Side-chain substitutions in a nanobody designed against a STAS domain protein

A cysteine, lying in a strand near a methionine, an isoleucine and a loop of charged residues, marks the site examined here. The target was a STAS domain-containing protein from Pseudoalteromonas, possibly represented by a single domain, and the binder was a nanobody of 112 residues. Nothing was assayed: all structures and all effects on binding were computational predictions.

Target sequence: MEIVDLNFQFDKNNNRIVFNAECRLSSISQQKAVHSLLQYLSREHVSMFTLDMSVIEILDLSAELFIYQIVKLLKKNKDKCLIIRTNDQSYQQRKLIKNILKIDQNIQLEFV

Starting binder sequence: EVQLVESGGGLVQAGGSLRLSCVASGIIISKRPMAWYRQPPGNERDWVATIFKDETNYADSVKGRFTVSRDNAKNTLYLQMNSLEPEDTATYYCWDQRSKIWGQGTLVTVSS

Folding the sequences together gives this model.
């Protein structure tokens, strides 16, 4: 298995995704990890997971789209539970949350 | 008609404990994601805990102090709150993800 320095971490035991402060996901190795994780999260038995974006300071379009793709999984299964951990003092994160809420208004938000 | 009725709030000293109840009608709480939220005075509602099937998840601010559970025979959701702090002062709501219905809330006041 190739060792890749990913700009996010996935804790499979807790189904928790933690984004790095600088979260750029456009590279091929980052996108390969993104694709694999989206396939895993889409499985019917994966019902509860957390997206921790609370430390994000910089994100590219690929990272933003990845977040939206995760949120869109909820449209296919009303019993999937997504908790998003966010910093309400961050203007960038507040704008991202506004866009997330346009996709699904019932996202569970944890404010830090 | 879906109805969620919270109770068990009150005044408690810091370090104390309370158990909140949410009695549900019109739904079967064991078959869908259920959550507790809280709204501190003058602030937005903030996620506290979610339960679905045998899985639970907690906001970091309450992890280790609060426990969400349910009694399926009574169709009742519980939030056991231990080691209460003044920052836990809020109106607590239960929420049903599928119907998007909120309860009326129960006020918890933690004095120092």
């Amino acid at each position: 298995m190739e060792i890749v320095d990913l700009n996010f971490q996935f804790d499979k035991n807790n189904n928790r995704i933690v984004f790095n402060a600088e979260c750029r996901l456009s590279s091929i190795s980052q996108q390969k990890a993104v694709h694999s994780l989206l396939q895993y999260l889409s499985r019917e038995h994966v019902s509860m997971f957390t997206l921790d974006m609370s430390v994000i300071e910089i994100l590219d379009l690929s990272a933003e789209l990845f977040i939206y793709q995760i949120v869109k999984l909820l449209k296919k299964n009303k019993d999937k539970c997504l908790i998003i951990r966010t910093n309400d003092q961050s203007y960038q994160q507040r704008k991202l949350i506004k866009n997330i809420l346009k996709i699904d208004q019932n996202i569970q938000l944890e404010f830090v | 008609e879906v109805q969620l009725v919270e109770s068990g709030g009150g005044l408690v000293q810091a370090g104390g404990s309370l158990r909140l109840s949410c009695v549900a009608s019109g739904i079967i709480i064991s078959k869908r994601p259920m959550a507790w939220y809280r709204q501190p005075p003058g602030n937005e509602r903030d996620w506290v805990a979610t339960i679905f099937k045998d899985e639970t998840n907690y906001a970091d601010s309450v992890k280790g102090r609060f426990t969400v559970s349910r009694d399926n025979a009574k169709n009742t959701l519980y939030l056991q709150m231990n080691s209460l702090e003044p920052e836990d002062t809020a109106t607590y709501y239960c929420w049903d993800q599928r119907s998007k219905i909120w309860g009326q809330g129960t006020l918890v006041t933690v004095s120092s």

Residues are numbered sequentially along each chain, not by an antibody scheme. In the starting model, the binder's CDR2 lay against target Ser47, Met48 and Cys81, while CDR1 and CDR3 approached the target loop bearing Asp79. The binder's framework also took part, with Trp47 resting on target Ile83, Gln108 and Glu110. Each candidate was made from, and compared with, the current lead, initially the starting design.

1. For Phe52Glu, the direction of predicted binding was steeply downward. The binder's Phe52, in CDR2, had packed against target Ser47, Asp79 and Cys81, whereas the glutamate candidate could not be placed reliably. Removing a broad nonpolar ring and bringing a negative charge near Asp79 were probably both unfavorable.

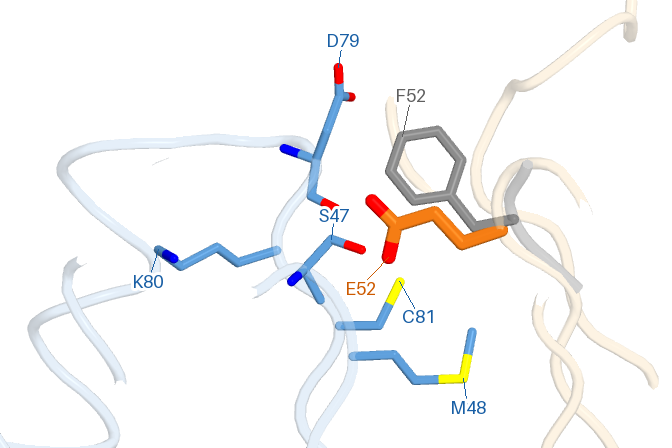
Phe52Glu overlaid on the earlier pose near target Ser47, Asp79 and Cys81, with the old side chain gray, the new one orange and target residues blue. Dashes in these pictures mark polar contacts in a single prediction; the description keeps to bonds found in a majority of the models.

2. When Thr50Ile was put into CDR2, predicted affinity fell. The binder's threonine had rested on target Met48 and Cys81 and hydrogen-bonded to Gln108. Isoleucine touched all of these, and Ile83 as well, but had no hydroxyl for the bond. Binder Trp47 also lost its hydrogen bond to Gln108, and binder Pro33 and Gln97 lost contacts with the charged loop. Extra packing apparently did not repay the polar losses.

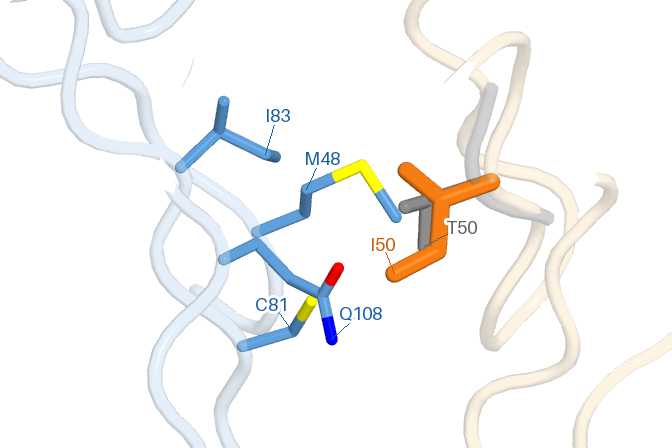
Thr50Ile with target Met48, Cys81, Ile83 and Gln108.

3. What Thr56Gln did was reduce predicted binding. The binder's Thr56, in CDR2, had only grazed target Met48, yet glutamine left the binding mode uncertain. So marginal a contact did not explain the loss.

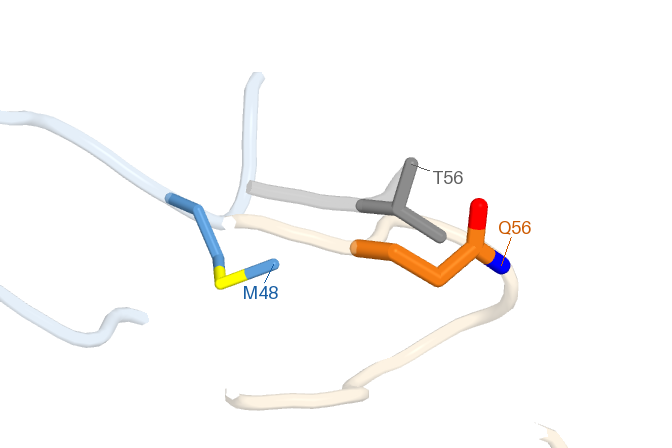
Thr56Gln beside target Met48.

4. With Thr50Ser, predicted binding moved sharply downward. Serine retained a hydroxyl that might have bonded to target Gln108, but no dependable pose emerged. The missing methyl group may have been needed to fill the space by target Met48 and Cys81 or to orient that hydroxyl.

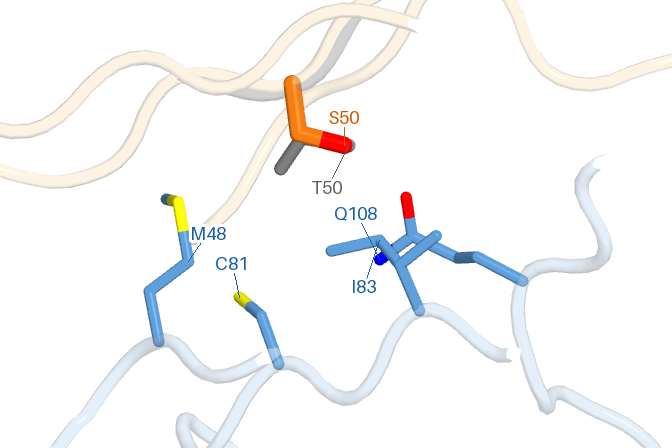
Thr50Ser overlaid on the earlier pose, with target Met48, Cys81, Ile83 and Gln108.

5. When Arg98Lys was introduced into CDR3, predicted affinity fell greatly. The binder's arginine had formed a salt bridge with target Asp79, and the lysine candidate found no convincing placement. Positive charge alone thus seemed insufficient, perhaps because arginine's longer reach and flat guanidinium group suited the carboxylate better.

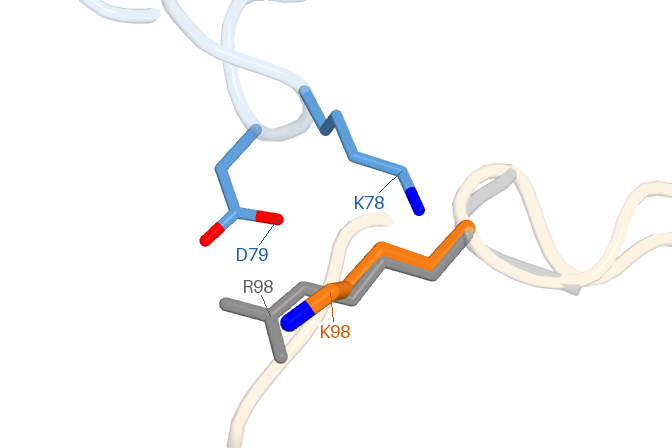
Arg98Lys overlaid on the earlier pose, near target Lys78 and Asp79.

6. The effect of Arg98Tyr was to reduce predicted binding severely. Tyrosine could not reproduce the salt bridge to target Asp79, and the pose was again uncertain. Together with the lysine result, this suggested a preference for both the charge and the shape of arginine.

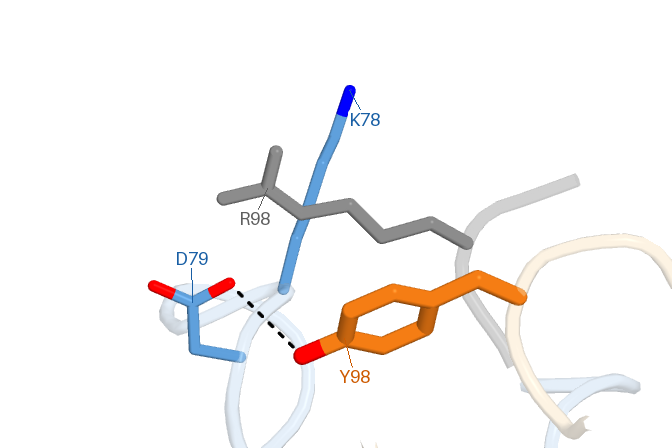
Arg98Tyr near target Lys78 and Asp79.

7. For Arg32Lys, in CDR1, the predicted change in binding was downward. The binder's arginine had brushed target Asp79, while lysine made no persistent contact. Elsewhere, binder Asn57 gained packing on target Met48, but binder Pro33, Thr50 and Gln97 lost their respective contacts with target Asp79, Cys81 and the Lys78 backbone. Arg32 may therefore have acted indirectly, by positioning its neighbors.

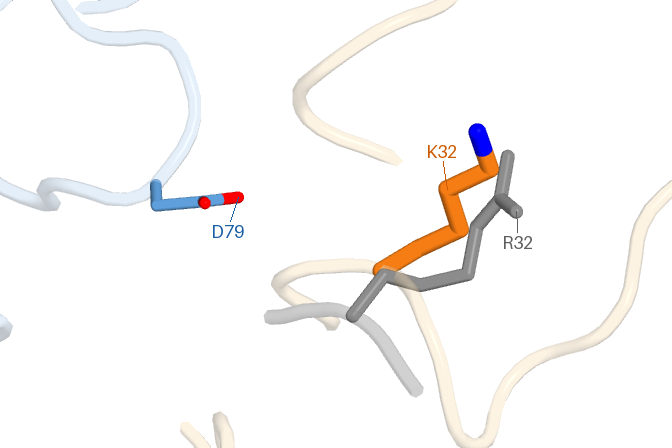
Arg32Lys beside target Asp79.

8. When Thr56Leu was placed in the binder, predicted affinity dropped steeply. Leucine might have built on threonine's faint contact with target Met48, but the complex could not be modelled with confidence. Since polar and nonpolar replacements had both fared worse, the compact threonine may have supported the shape of CDR2, although the contacts did not establish this.

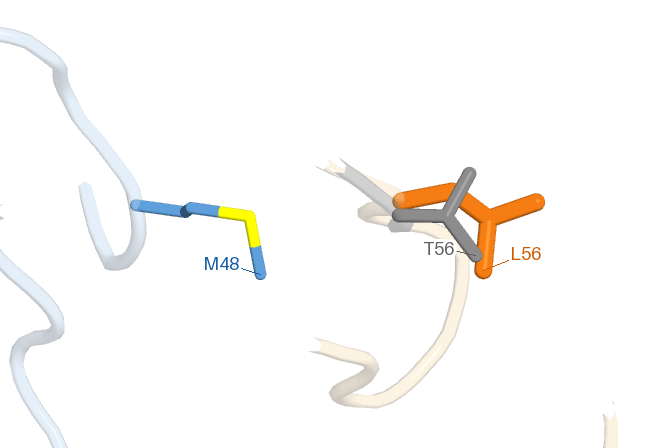
Thr56Leu overlaid on the earlier pose, beside target Met48.

9. What Pro33Ala did was boost predicted binding. The binder's proline, in CDR1, had lain against target Asp79 and Cys81, and alanine kept only the latter contact. Binder Phe52 gained packing on target Lys80, and binder Glu55 a hydrogen bond to target Ser47. Meanwhile, binder Thr50 parted from target Cys81, and binder Gln97 from the target's Lys78 backbone. Removing the rigid ring plausibly let CDR2 settle more favorably. This candidate became the current lead, and Ala33 was carried forward.

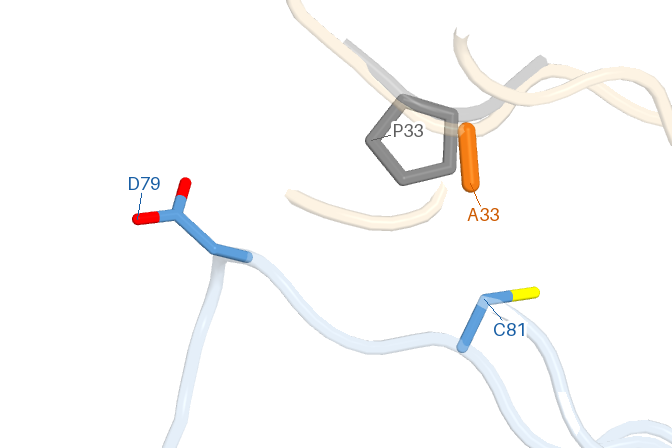
Pro33Ala with target Asp79 and Cys81.

10. Glu55Ser, in CDR2, sent predicted binding downward. In the current lead, the binder's glutamate packed on target Met48 and hydrogen-bonded to its backbone and to target Ser47. Serine preserved only the packing, presumably because it was too short to reach those polar partners.

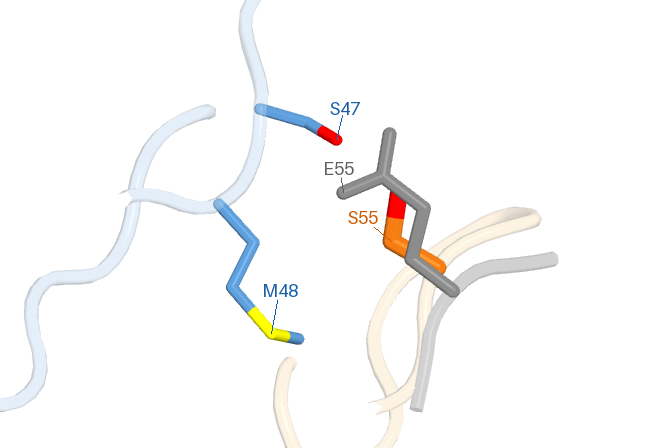
Glu55Ser with target Ser47 and Met48.

11. When Gln97Phe was put into CDR3, predicted affinity fell sharply. The binder's glutamine had touched target Cys81 while hydrogen-bonding to the Lys80 backbone and to Gln108. Phenylalanine gave no trustworthy pose, probably because a bulky ring without donors or acceptors could not replace the bridging amide.

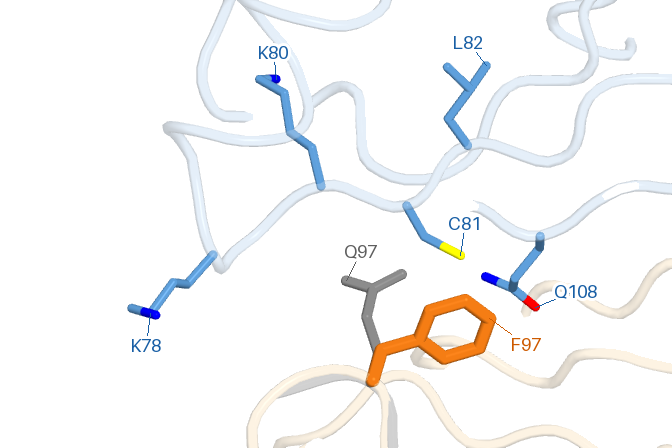
Gln97Phe overlaid on the earlier pose, near target Lys80, Cys81 and Gln108.

12. What Thr50Ser did, now alongside Ala33, was again to reduce predicted binding greatly. This time the binder's serine could be seen to keep the hydrogen bond to target Gln108 while losing the packing on target Met48. The bond alone was evidently not enough, which supported a role for threonine's methyl group.

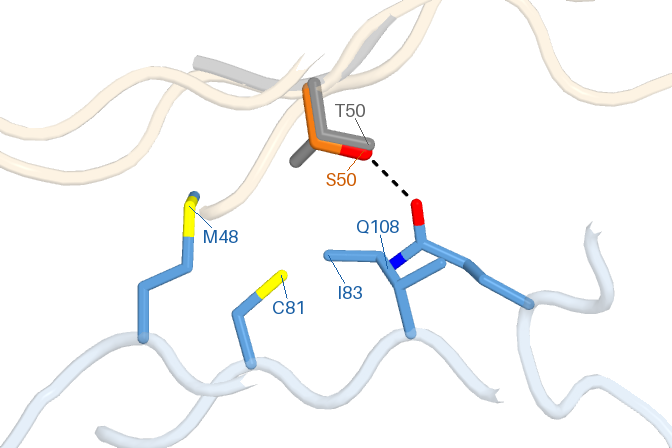
Thr50Ser with target Met48, Cys81, Ile83 and Gln108.

13. For Thr50Tyr, the direction of predicted binding was strongly downward. No reliable arrangement replaced threonine's contacts with target Met48 and Gln108. Tyrosine carries its hydroxyl at the end of a large ring, which was probably too bulky for this enclosed position.

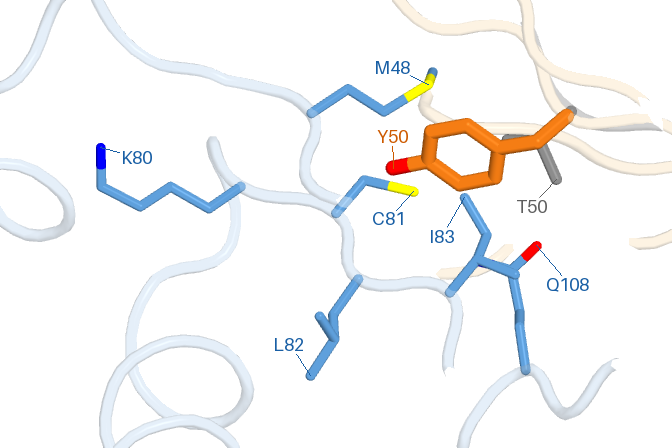
Thr50Tyr overlaid on the earlier pose, near target Met48, Cys81, Ile83 and Gln108.

14. When Asn57Gln was introduced into CDR2, predicted affinity rose. The binder's asparagine had hydrogen-bonded to the target's own Thr50. Glutamine maintained that bond and also packed against target Met48 and Ile83. The additional methylene apparently reached this nonpolar patch without sacrificing the polar tip. The candidate became the current lead, carrying Pro33Ala + Asn57Gln.

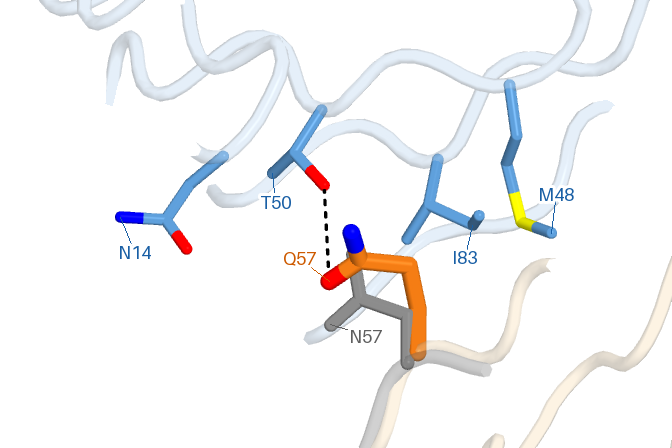
Asn57Gln with target Asn14, Met48, Thr50 and Ile83.

15. The effect of Thr50Asp was to cut predicted binding heavily. The binder's threonine had still been contacting target Met48 and Gln108, whereas aspartate left the pose unresolved. Burying a carboxylate beside nonpolar side chains was probably costly. Of the residues tried here, only threonine combined small size, a methyl group and a hydroxyl.

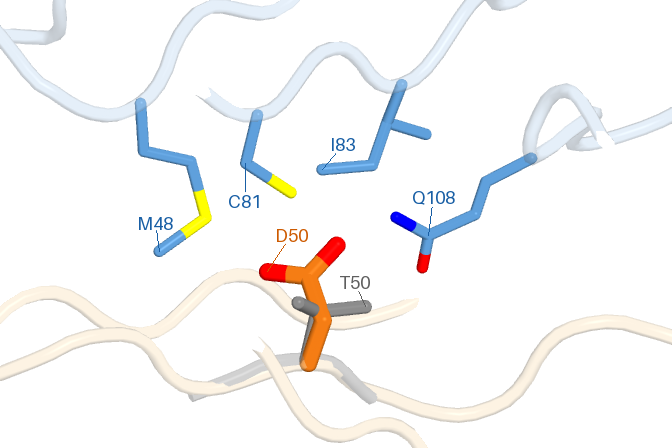
Thr50Asp overlaid on the earlier pose, with target Met48, Cys81, Ile83 and Gln108.

16. With Gln57Arg, predicted binding moved upward. The binder's arginine kept the packing on target Met48 and Ile83, and exchanged the hydrogen bond to target Thr50 for bonds to the backbones of target Asn14 and Met48. The gain came although binder Thr50 no longer packed on Met48 and binder Glu55 no longer bonded to its backbone. A long aliphatic stem ending in hydrogen-bond donors appeared well suited to a nonpolar patch bordered by carbonyls. Arg57 joined Ala33 in the current lead.

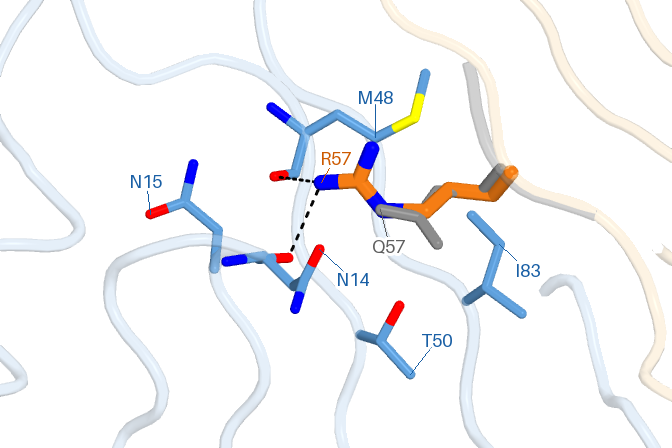
Gln57Arg with target Asn14, Met48, Thr50 and Ile83.

17. When Arg57Phe was put into the binder, predicted affinity fell steeply. A ring might have covered target Met48 and Ile83, but it could not replace arginine's hydrogen bonds, and no credible pose was obtained. Asparagine, glutamine and arginine had all made polar contacts here, suggesting that length helped when it came with flexibility and a polar end.

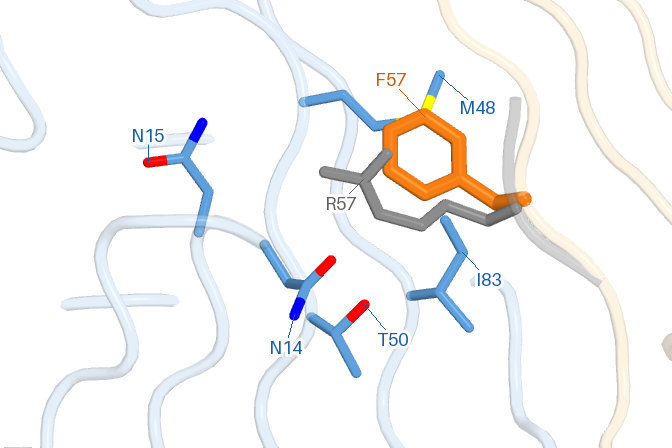
Arg57Phe overlaid on the earlier pose, near target Asn14, Met48, Thr50 and Ile83.

18. What Gln97Leu did was greatly reduce predicted binding. The binder's leucine merely rested against target Gln108, where glutamine had hydrogen-bonded to both that residue and the target's Lys80 backbone. Packing on Gln108 also passed from binder Trp95 to binder Thr50. Because leucine is close to glutamine in size, loss of the amide was the likeliest explanation common to this candidate and Gln97Phe.

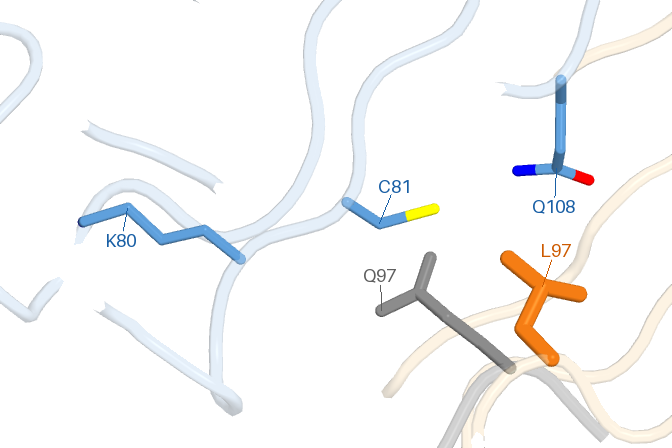
Gln97Leu with target Lys80, Cys81 and Gln108.

19. For Ala59Tyr, in CDR2, the direction of predicted binding was markedly downward. Both side chains packed on target Glu110, so the ring gained no new partner, while binder Trp47 lost its packing on target Gln108. Tyrosine may have crowded the tryptophan, though the contacts only partly accounted for so large a decline.

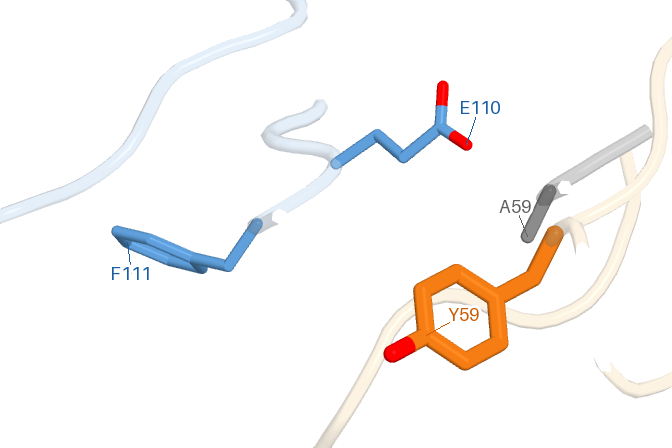
Ala59Tyr with target Glu110 and Phe111.

The best design overall was candidate 16, which differed from the start by Pro33Ala + Asn57Arg. Its predicted binding was far better than that of the starting design, and its interface was modelled with confidence.

Final binder sequence: EVQLVESGGGLVQAGGSLRLSCVASGIIISKRAMAWYRQPPGNERDWVATIFKDETRYADSVKGRFTVSRDNAKNTLYLQMNSLEPEDTATYYCWDQRSKIWGQGTLVTVSS

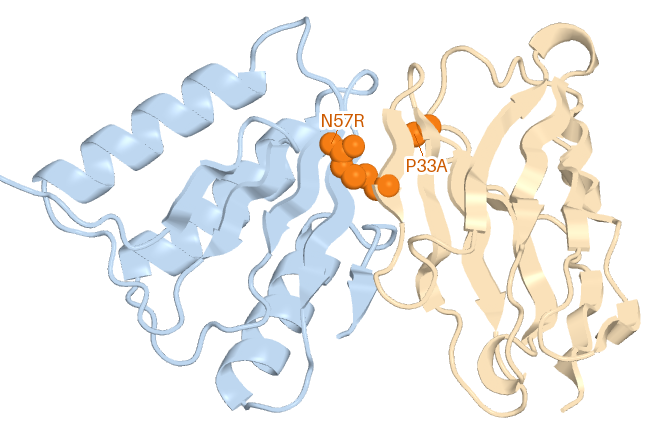
The whole final complex, with the target pale blue, the binder pale orange and the side chains that differ from the start shown as orange spheres.

The predictions favored a binder that covered the target's Met48, Cys81 and Ile83 while satisfying the polar groups around them. Target Gln108 was the main polar anchor, hydrogen-bonded by binder Trp47, Thr50 and Gln97. In the binder, position 50 was best served by threonine, and position 97 by an amide that also reached the target's Lys80 backbone. The preferred arrangement included an aromatic ring at 52, a side chain long enough to bond with target Ser47 at 55, and a long, flexible hydrogen-bond donor at 57, with arginine the best tried. Binder Trp95 on target Gln108 and the salt bridge from binder Asp60 to target Arg85 also persisted, but were never varied.

Small residues were favored at binder positions 33, 56 and 59. Arginine was preferred to lysine at 32 and 98, although neither position made a steady contact in the final model. The changes to avoid, on these predictions, were acids at 50 or 52, bulky rings at 50, 57, 59 or 97, and any exchange of a well-placed hydrogen bond for nonpolar contact alone.